A binder for this site on a pyridoxamine 5'-phosphate oxidase family protein from Actinomycetes faces a mixed chemical problem. The surface offers exposed strand backbone, nonpolar side chains, histidines and charges of both signs, and any polar group covered by the binder needs a replacement for the water it loses. All structures and effects described here come from computation, not from experiment.

Target sequence: MSVPVDLDELGQQLEAFGFAYLLTVGDGLRAHAVAVRPALADGQLVVEGLGRRTLANLQARPDVSLVWPPVEEGGYSLILDGRAASFHEESRGVRVAPEHAVLHRPAG

Starting binder, 75 residues: GKYSFRLIFRITSGDDVTEHKAFVTVSADDNDPDELAAAVLEAAVKEAPKYLKSLDDEFDFWFENGKSFAEFLFR

This is the structural model for those sequences.
Amino acid sequence: MSVPVDLDELGQQLEAFGFAYLLTVGDGLRAHAVAVRPALADGQLVVEGLGRRTLANLQARPDVSLVWPPVEEGGYSLILDGRAASFHEESRGVRVAPEHAVLHRPAG
Amino acid sequence: GKYSFRLIFRITSGDDVTEHKAFVTVSADDNDPDELAAAVLEAAVKEAPKYLKSLDDEFDFWFENGKSFAEFLFR
Repeated sequence: MSVPVDLDELGQQLEAFGFAYLLTVGDGLRAHAVAVRPALADGQLVVEGLGRRTLANLQARPDVSLVWPPVEEGGYSLILDGRAASFHEESRGVRVAPEHAVLHRPAG
Repeated sequence: GKYSFRLIFRITSGDDVTEHKAFVTVSADDNDPDELAAAVLEAAVKEAPKYLKSLDDEFDFWFENGKSFAEFLFR
């Protein structure tokens, strides 16, 4: 069951969630995942302290998915798709421009 | 409808690398490929923690049959 999320309301939605998995495309078109705590700033999600594999993946393919798992069992996940918009070398960071977001849980 | 996928997970913990296979079964509207992609993605990130030794461990995952993963992750 998916419920669309208005990107203008993303900041309010994020208040209900904790950490996220940042998903990037690696070698062999495999998904690579790391746990992150993105922060919303000026309509973009800021992620810092990324490892070399994740940064290399994003340089090669800017497609990003972020999944915030539910805080409570049976709750919704927040799933966001976006693109790497800029990279910040000193912080080992990326800004993700959101394109689409949904709240999702298994139909039941 | 219901859909089943066989996923392979590779967990990297320091110098240790392990692989695990799992079926994930998801439900999605047959006419809504975006819902299917979301369901598969959610199922994968819910499954992976069963194999992690630490929250800081990184993981890779992909379809066992070699289907394009981009079709389901990044639309």

Each mutant is made from, and compared with, the best design so far, called the incumbent.

## Mutant 1: positions 59 and 69

F59Q with F69P has a negative predicted effect. Phe59, in the binder's third strand, lies against the target's Tyr21 and Ala33. Glutamine keeps the backbone hydrogen bond to Ala33 but loses the tyrosine. Pro69 still touches the target's Ala31, though proline may strain the binder's second helix. Either change could be responsible.

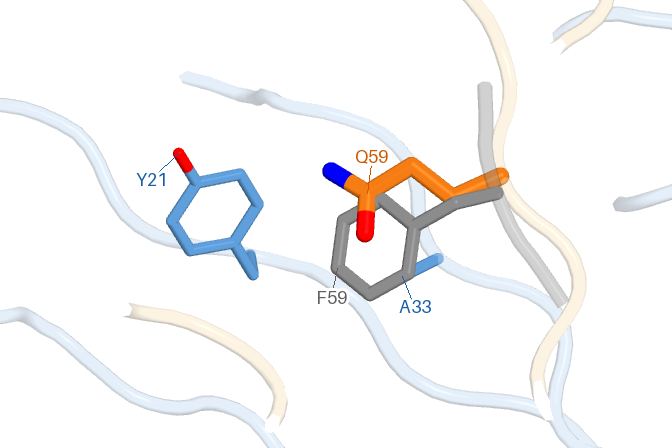
F59Q near the target's Tyr21 and Ala33, with the old side chain gray, the new one orange and target residues blue. Only one of the repeated predictions is pictured each time, with dashes for its possible hydrogen bonds; the text follows the consensus of the predictions, so the two can differ.

## Mutant 2: positions 60 and 69

For D60L and F69K, the predicted effect is strongly negative. The binder's Asp60 hydrogen-bonds to the target's His32 and forms a salt bridge with its Arg53. Leucine merely rests on the histidine, which probably leaves a polar patch poorly satisfied. Lys69 also gives up the contact with the target's Ala31.

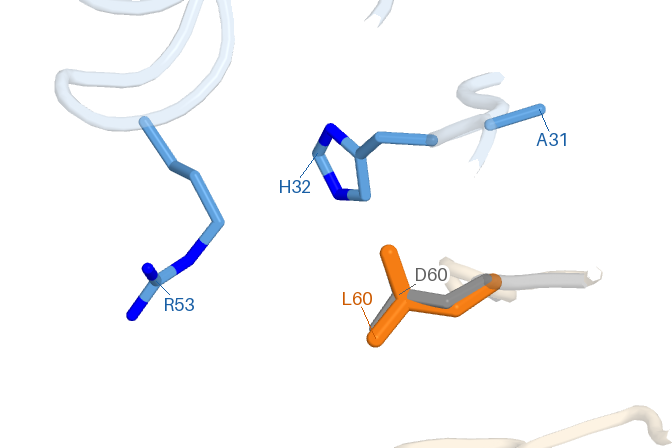
D60L with the target's Ala31, His32 and Arg53.

## Mutant 3: positions 42 and 46

E42R and K46L give a positive predicted effect, and this mutant becomes the incumbent. In the binder's first helix, Glu42 hydrogen-bonds to the target's Ser77 and His104. Arginine reaches further, lying along the target's Pro70, His104, Arg105 and Pro106 and bonding to Ser77 and the backbone of Gly75 and His104. Leu46 keeps lysine's contact with Pro70, plausibly as a better nonpolar match.

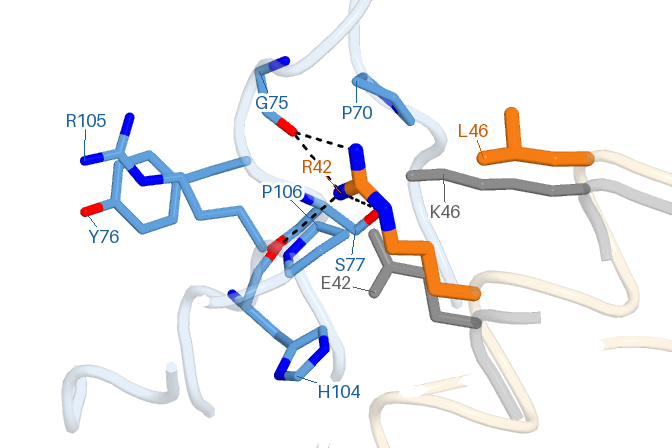
E42R and K46L with the target's Pro70, Gly75, Ser77 and His104 to Pro106.

## Mutant 4: positions 29 and 37

The predicted effect of D29P plus A37R is positive, so both changes are carried forward. Binder loop position 29 has no lasting target contact before or after. Ala37 has none either, but arginine reaches from the first helix to hydrogen-bond with the target's Ser65 and pair with its Asp81. The binder's Glu35 also engages the target's Met1 and Ser2. These new contacts offer a likely explanation, although proline may help by stiffening its loop.

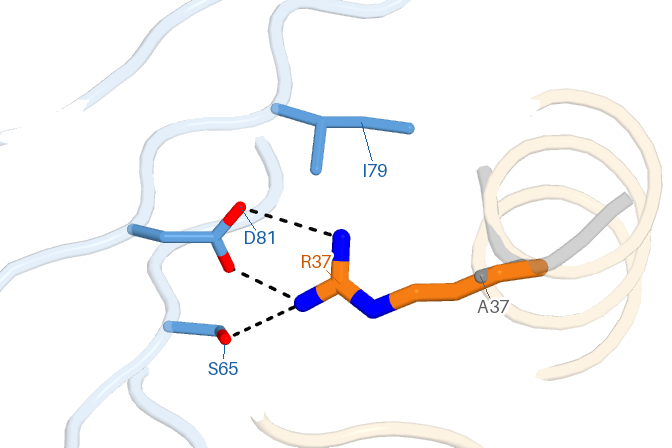
A37R with the target's Ser65, Ile79 and Asp81.

## Mutant 5: positions 38 and 69

A38F and F69L are predicted to be neutral, and the incumbent stays. The binder's Ala38 touches the target's His104, and phenylalanine adds Ser2, Ile79 and Val102. Binder position 69 is now off the interface with either residue. Contacts lost by the binder's Leu41 and Val45 may offset the larger footprint.

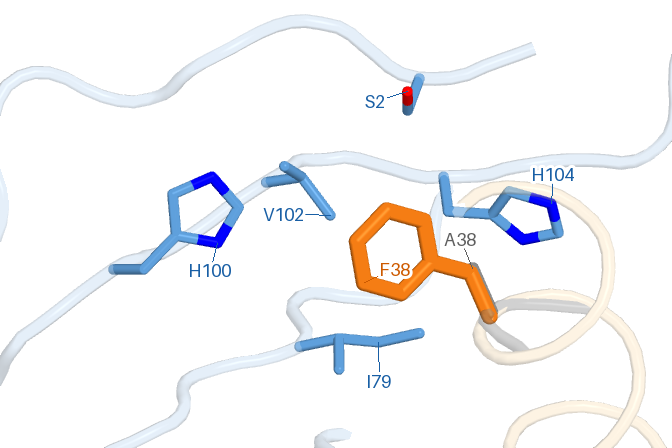
A38F with the target's Ser2, Ile79, Val102 and His104.

## Mutant 6: positions 39 and 62

With A39L and W62I, the predicted effect is negative. Leu39 covers the target's His104 and Pro106, where alanine only grazes the histidine, but the binder's Glu35 loses contacts at the target's N-terminus. Ile62 still meets the target's Arg30, yet lacks tryptophan's broad aromatic face, which generally suits arginine. Either loss could matter.

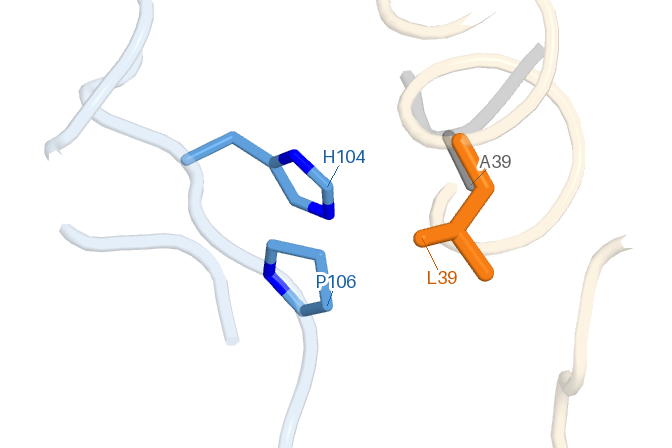
A39L with the target's His104 and Pro106.

## Mutant 7: positions 10 and 58

R10P together with E58L has a large negative predicted effect. Removing the binder's Arg10 relieves a close approach to the like-charged target Arg30, but proline may disrupt the binder's first strand. Leu58 keeps glutamate's contact with the target's Val34 while losing its hydrogen bond to His32, a polar partner that leucine cannot satisfy.

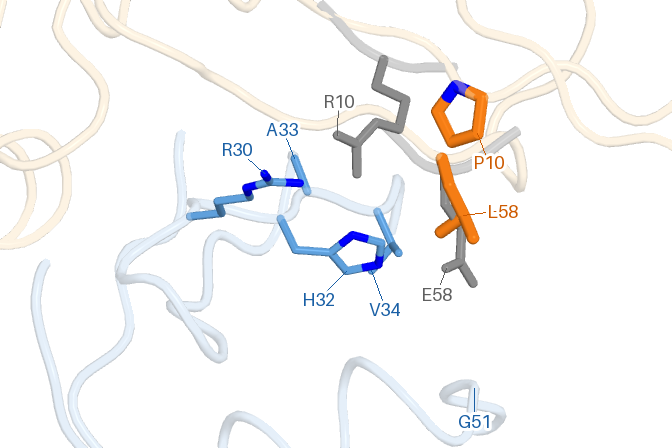
E58L and R10P with the target's Arg30, His32 and Val34.

## Mutant 8: positions 59 and 73

Combining F59G and L73R makes the predicted effect sharply negative. Glycine keeps the backbone bond to the target's Ala33, but nothing remains of the ring that lay on Tyr21. Arg73, unlike leucine, reaches the target, bonding to Asp63 and Ser65. Those gains apparently cannot make up for the missing ring.

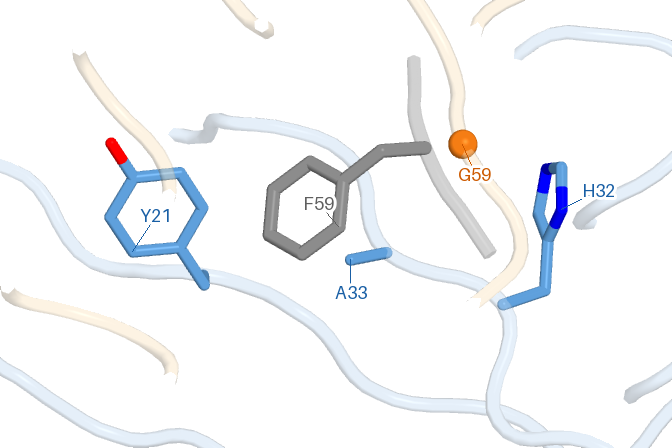
F59G with the target's Tyr21, His32 and Ala33.

## Mutant 9: positions 35 and 55

E35F and L55M produce no clear predicted effect. Phe35 trades glutamate's hydrogen bonds to the target's Met1, Ser2 and His104 for packing on the same residues and Ala107. In a binder loop, Met55 covers the target's Phe19 and Ala35 just as leucine does. Both positions seem tolerant, and neither change is kept.

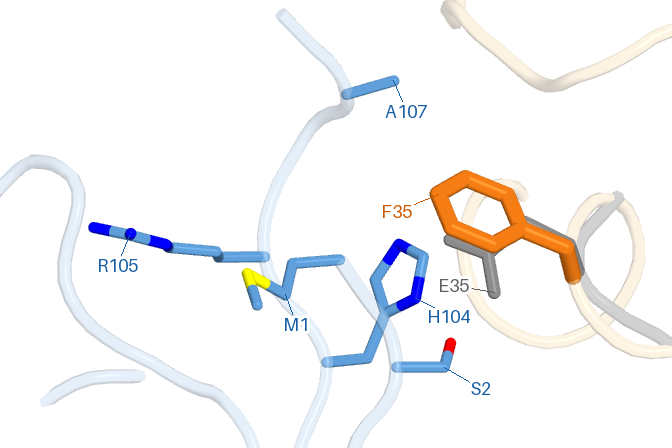
E35F with the target's Met1, Ser2, His104 and Ala107.

## Mutant 10: positions 37 and 42

R37A and R42E restore the starting residues, and the predicted effect is negative. Ala37 cannot reach the target's Ser65 or Asp81. Glu42 bonds to the target's Ser77 and His104 but loses Pro70, Gly75 and Pro106. Since the binder's Pro29 and Leu46 remain, the arginines matter as a pair, though their separate shares are unknown.

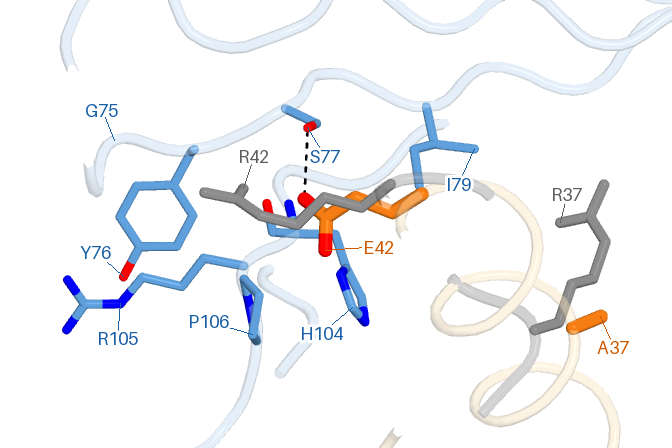
R42E and R37A with the target's Gly75, Ser77, Ile79 and His104 to Pro106.

## Mutant 11: positions 59 and 68

The predicted effect of F59M with S68L is very negative. No reliable bound arrangement emerges, so there are no new contacts to interpret. Flexible methionine may be a poor substitute for a flat ring against the target's Tyr21. Leucine could also disturb the binder loop, where Ser68 makes no stable target contact.

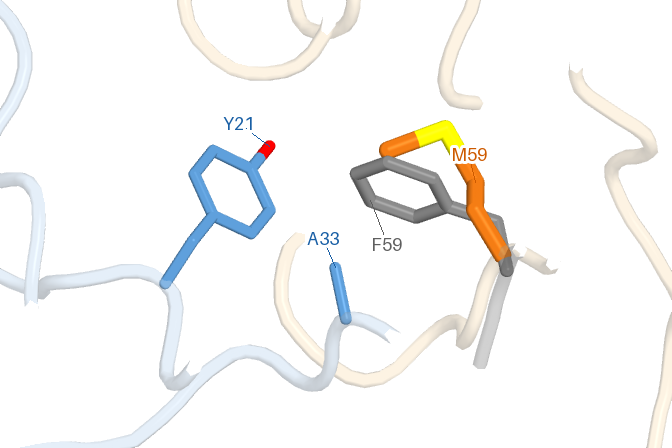
F59M with the target's Tyr21 and Ala33.

## Mutant 12: positions 59 and 69

F59Q, now paired with F69H, has a negative predicted effect. Gln59 keeps the backbone bond to the target's Ala33 but loses the packing there and on Tyr21. His69 replaces a residue off the interface and only brushes the target's Leu29. The recurring loss of Phe59 is the likelier cause.

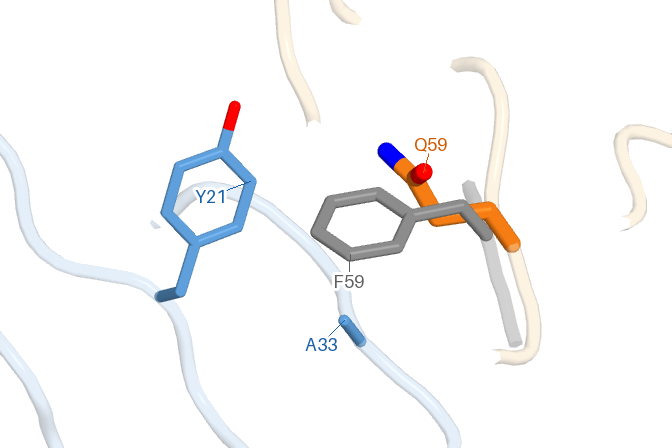
F59Q with the target's Tyr21 and Ala33.

## Mutant 13: positions 45 and 52

For V45K and L52Q, the predicted effect is heavily negative, and the binder's placement becomes uncertain. Its Val45 nestles among the target's Tyr21, Val67 and Pro69, where lysine would probably bury an unpaired charge. Its Leu52 hardly reaches Tyr21, so glutamine there might act through the binder's own fold.

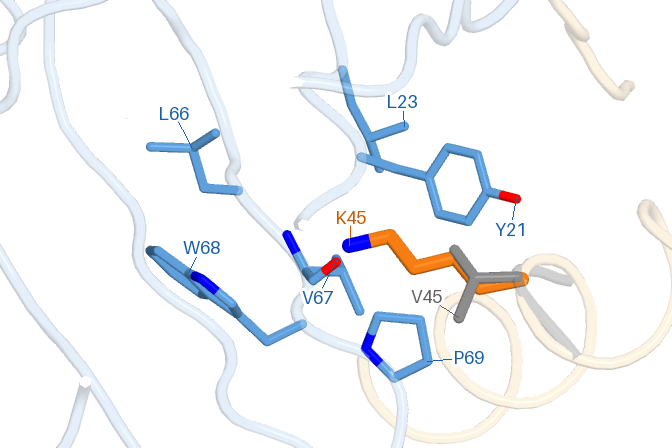
V45K laid onto the incumbent's pose, with the target's Tyr21, Val67 and Pro69.

## Mutant 14: positions 38 and 45

A38E and V45Y have a predicted effect that is negative. Glu38 hydrogen-bonds to the target's Ser2 but brings charge against Ile79 and Val102. Tyr45 keeps valine's partners and adds the target's Pro70 and Ser77, while the binder's Leu41 and Arg42 lose packing. The bulky ring may be crowding its helix neighbours.

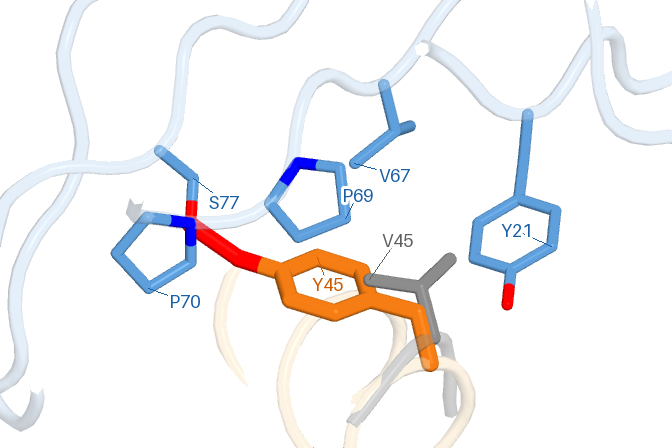
V45Y with the target's Tyr21, Val67, Pro69, Pro70 and Ser77.

## Mutant 15: positions 27 and 61

S27E and F61V leave the prediction essentially unchanged, so the incumbent stands. Binder position 27 stays clear of the target. Val61 loses phenylalanine's packing on the target's Leu23 and Ala31 but keeps the backbone bond to Ala31. A smaller nonpolar residue suited to strands appears sufficient.

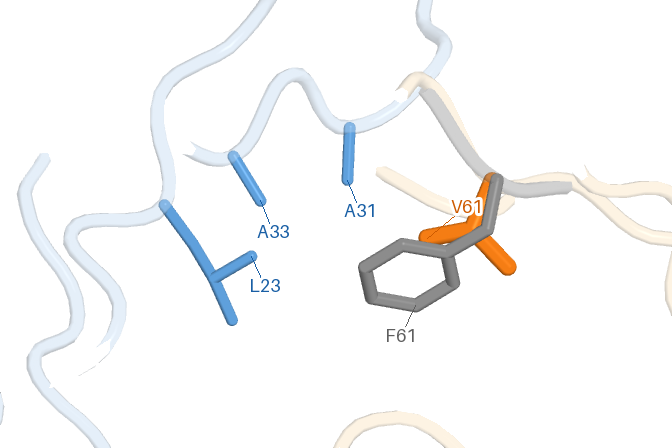
F61V with the target's Leu23, Ala31 and Ala33.

## Mutant 16: positions 70 and 74

A70Q plus F74Y is also neutral in its predicted effect and is not kept. Gln70 adds a backbone hydrogen bond to alanine's contact with the target's Leu29. Tyr74 stays on the target's Val25 and Ala31, loses Thr24, and bonds to the backbone of Leu29 and Ala31. The new bonds may only repay the cost of displacing water.

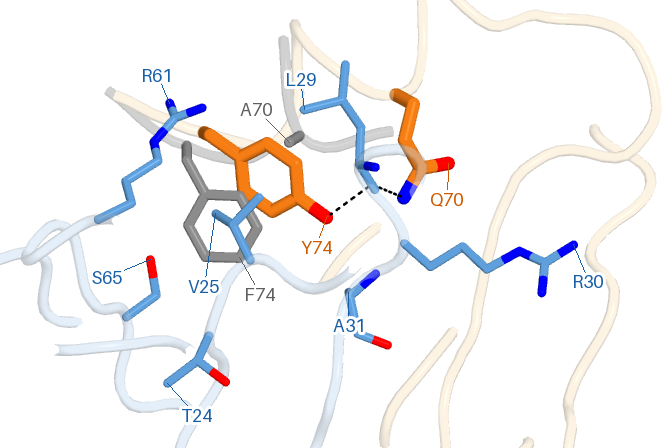
F74Y and A70Q with the target's Thr24, Val25, Leu29 and Ala31.

## Mutant 17: positions 10 and 61

R10K with F61E gives a strongly negative predicted effect, with no dependable model of the complex. Lys10 preserves the positive charge that arginine holds near the target's Arg30. Glu61 is the more drastic change, putting charge where a ring meets the target's Leu23 and Ala31. Given the result with valine, polarity is a likelier problem than size.

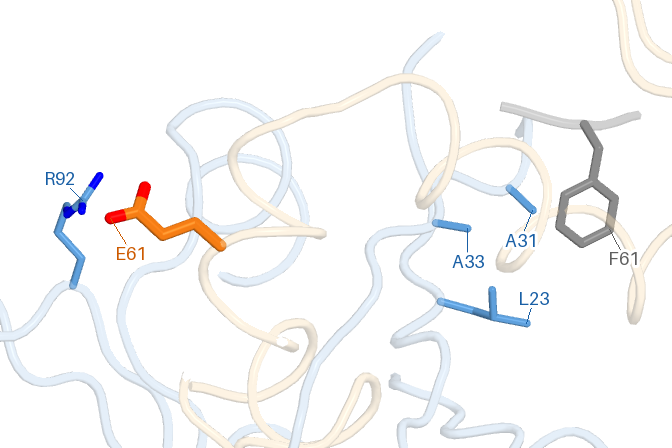
F61E laid onto the incumbent's pose, with the target's Leu23, Ala31 and Ala33.

## Mutant 18: positions 49 and 55

P49A and L55P have little predicted effect either way. Like proline, Ala49 only skims the target's Tyr21. Pro55 loses leucine's contact with the target's Phe19 and scarcely meets Ala35, while the binder's Leu52 settles onto Tyr21, perhaps compensating. The incumbent remains.

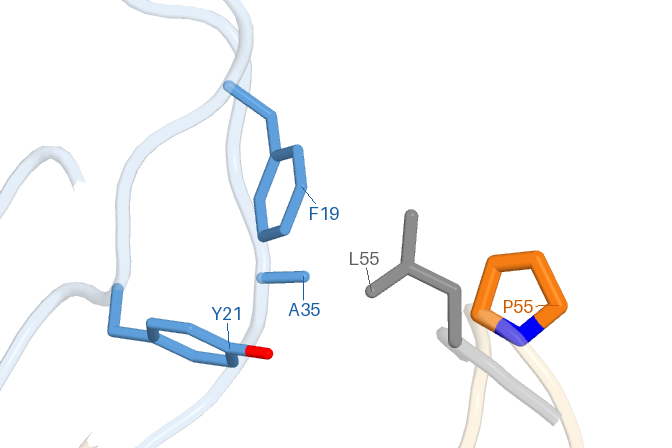
L55P with the target's Phe19, Tyr21 and Ala35.

## What the target wants

The best design is mutant 4, carrying D29P, A37R, E42R and K46L. Its interface is modelled with confidence and is predicted to be far better than the starting one.

Final sequence: GKYSFRLIFRITSGDDVTEHKAFVTVSAPDNDPDELRAAVLRAAVLEAPKYLKSLDDEFDFWFENGKSFAEFLFR

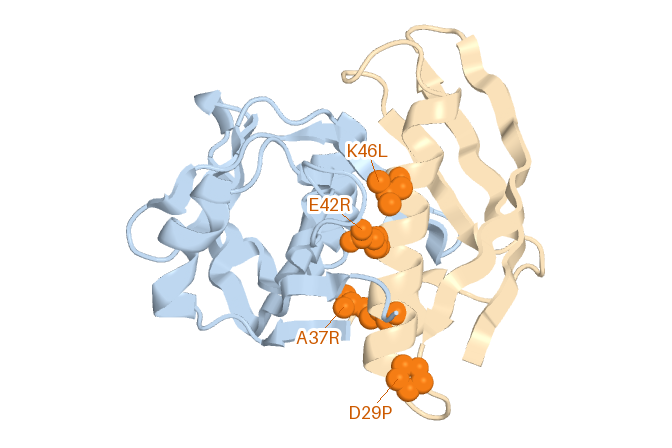
The final complex, with the target pale blue, the binder pale orange and side chains that differ from the start as orange spheres.

Changes always come in pairs, so preferences at single positions are inferences. The predictions favor a binder strand that pairs through positions 59 and 61 with the backbone of the target's Ala33 and Ala31. Position 59 does best with phenylalanine against the target's Tyr21, while 61 accepts a large or small nonpolar residue. Binder acids at 58 and 60 suit the target's His32, with Asp60 also meeting Arg53, and tryptophan at 62 suits its Arg30.

Along the binder's first helix, the predictions favor arginine at 37 for the target's Ser65 and Asp81, arginine at 42 for the backbone of its Gly75 and His104, compact nonpolar valine at 45, and leucine at 46 against its Pro70. Binder positions 35, 55, 70 and 74 appear more forgiving.

The predictions argue against replacing Phe59, putting charge at 45 or 61, enlarging 45, exchanging the strand acids for leucine, or placing proline in a strand. Extra contacts alone do not ensure stronger predicted binding.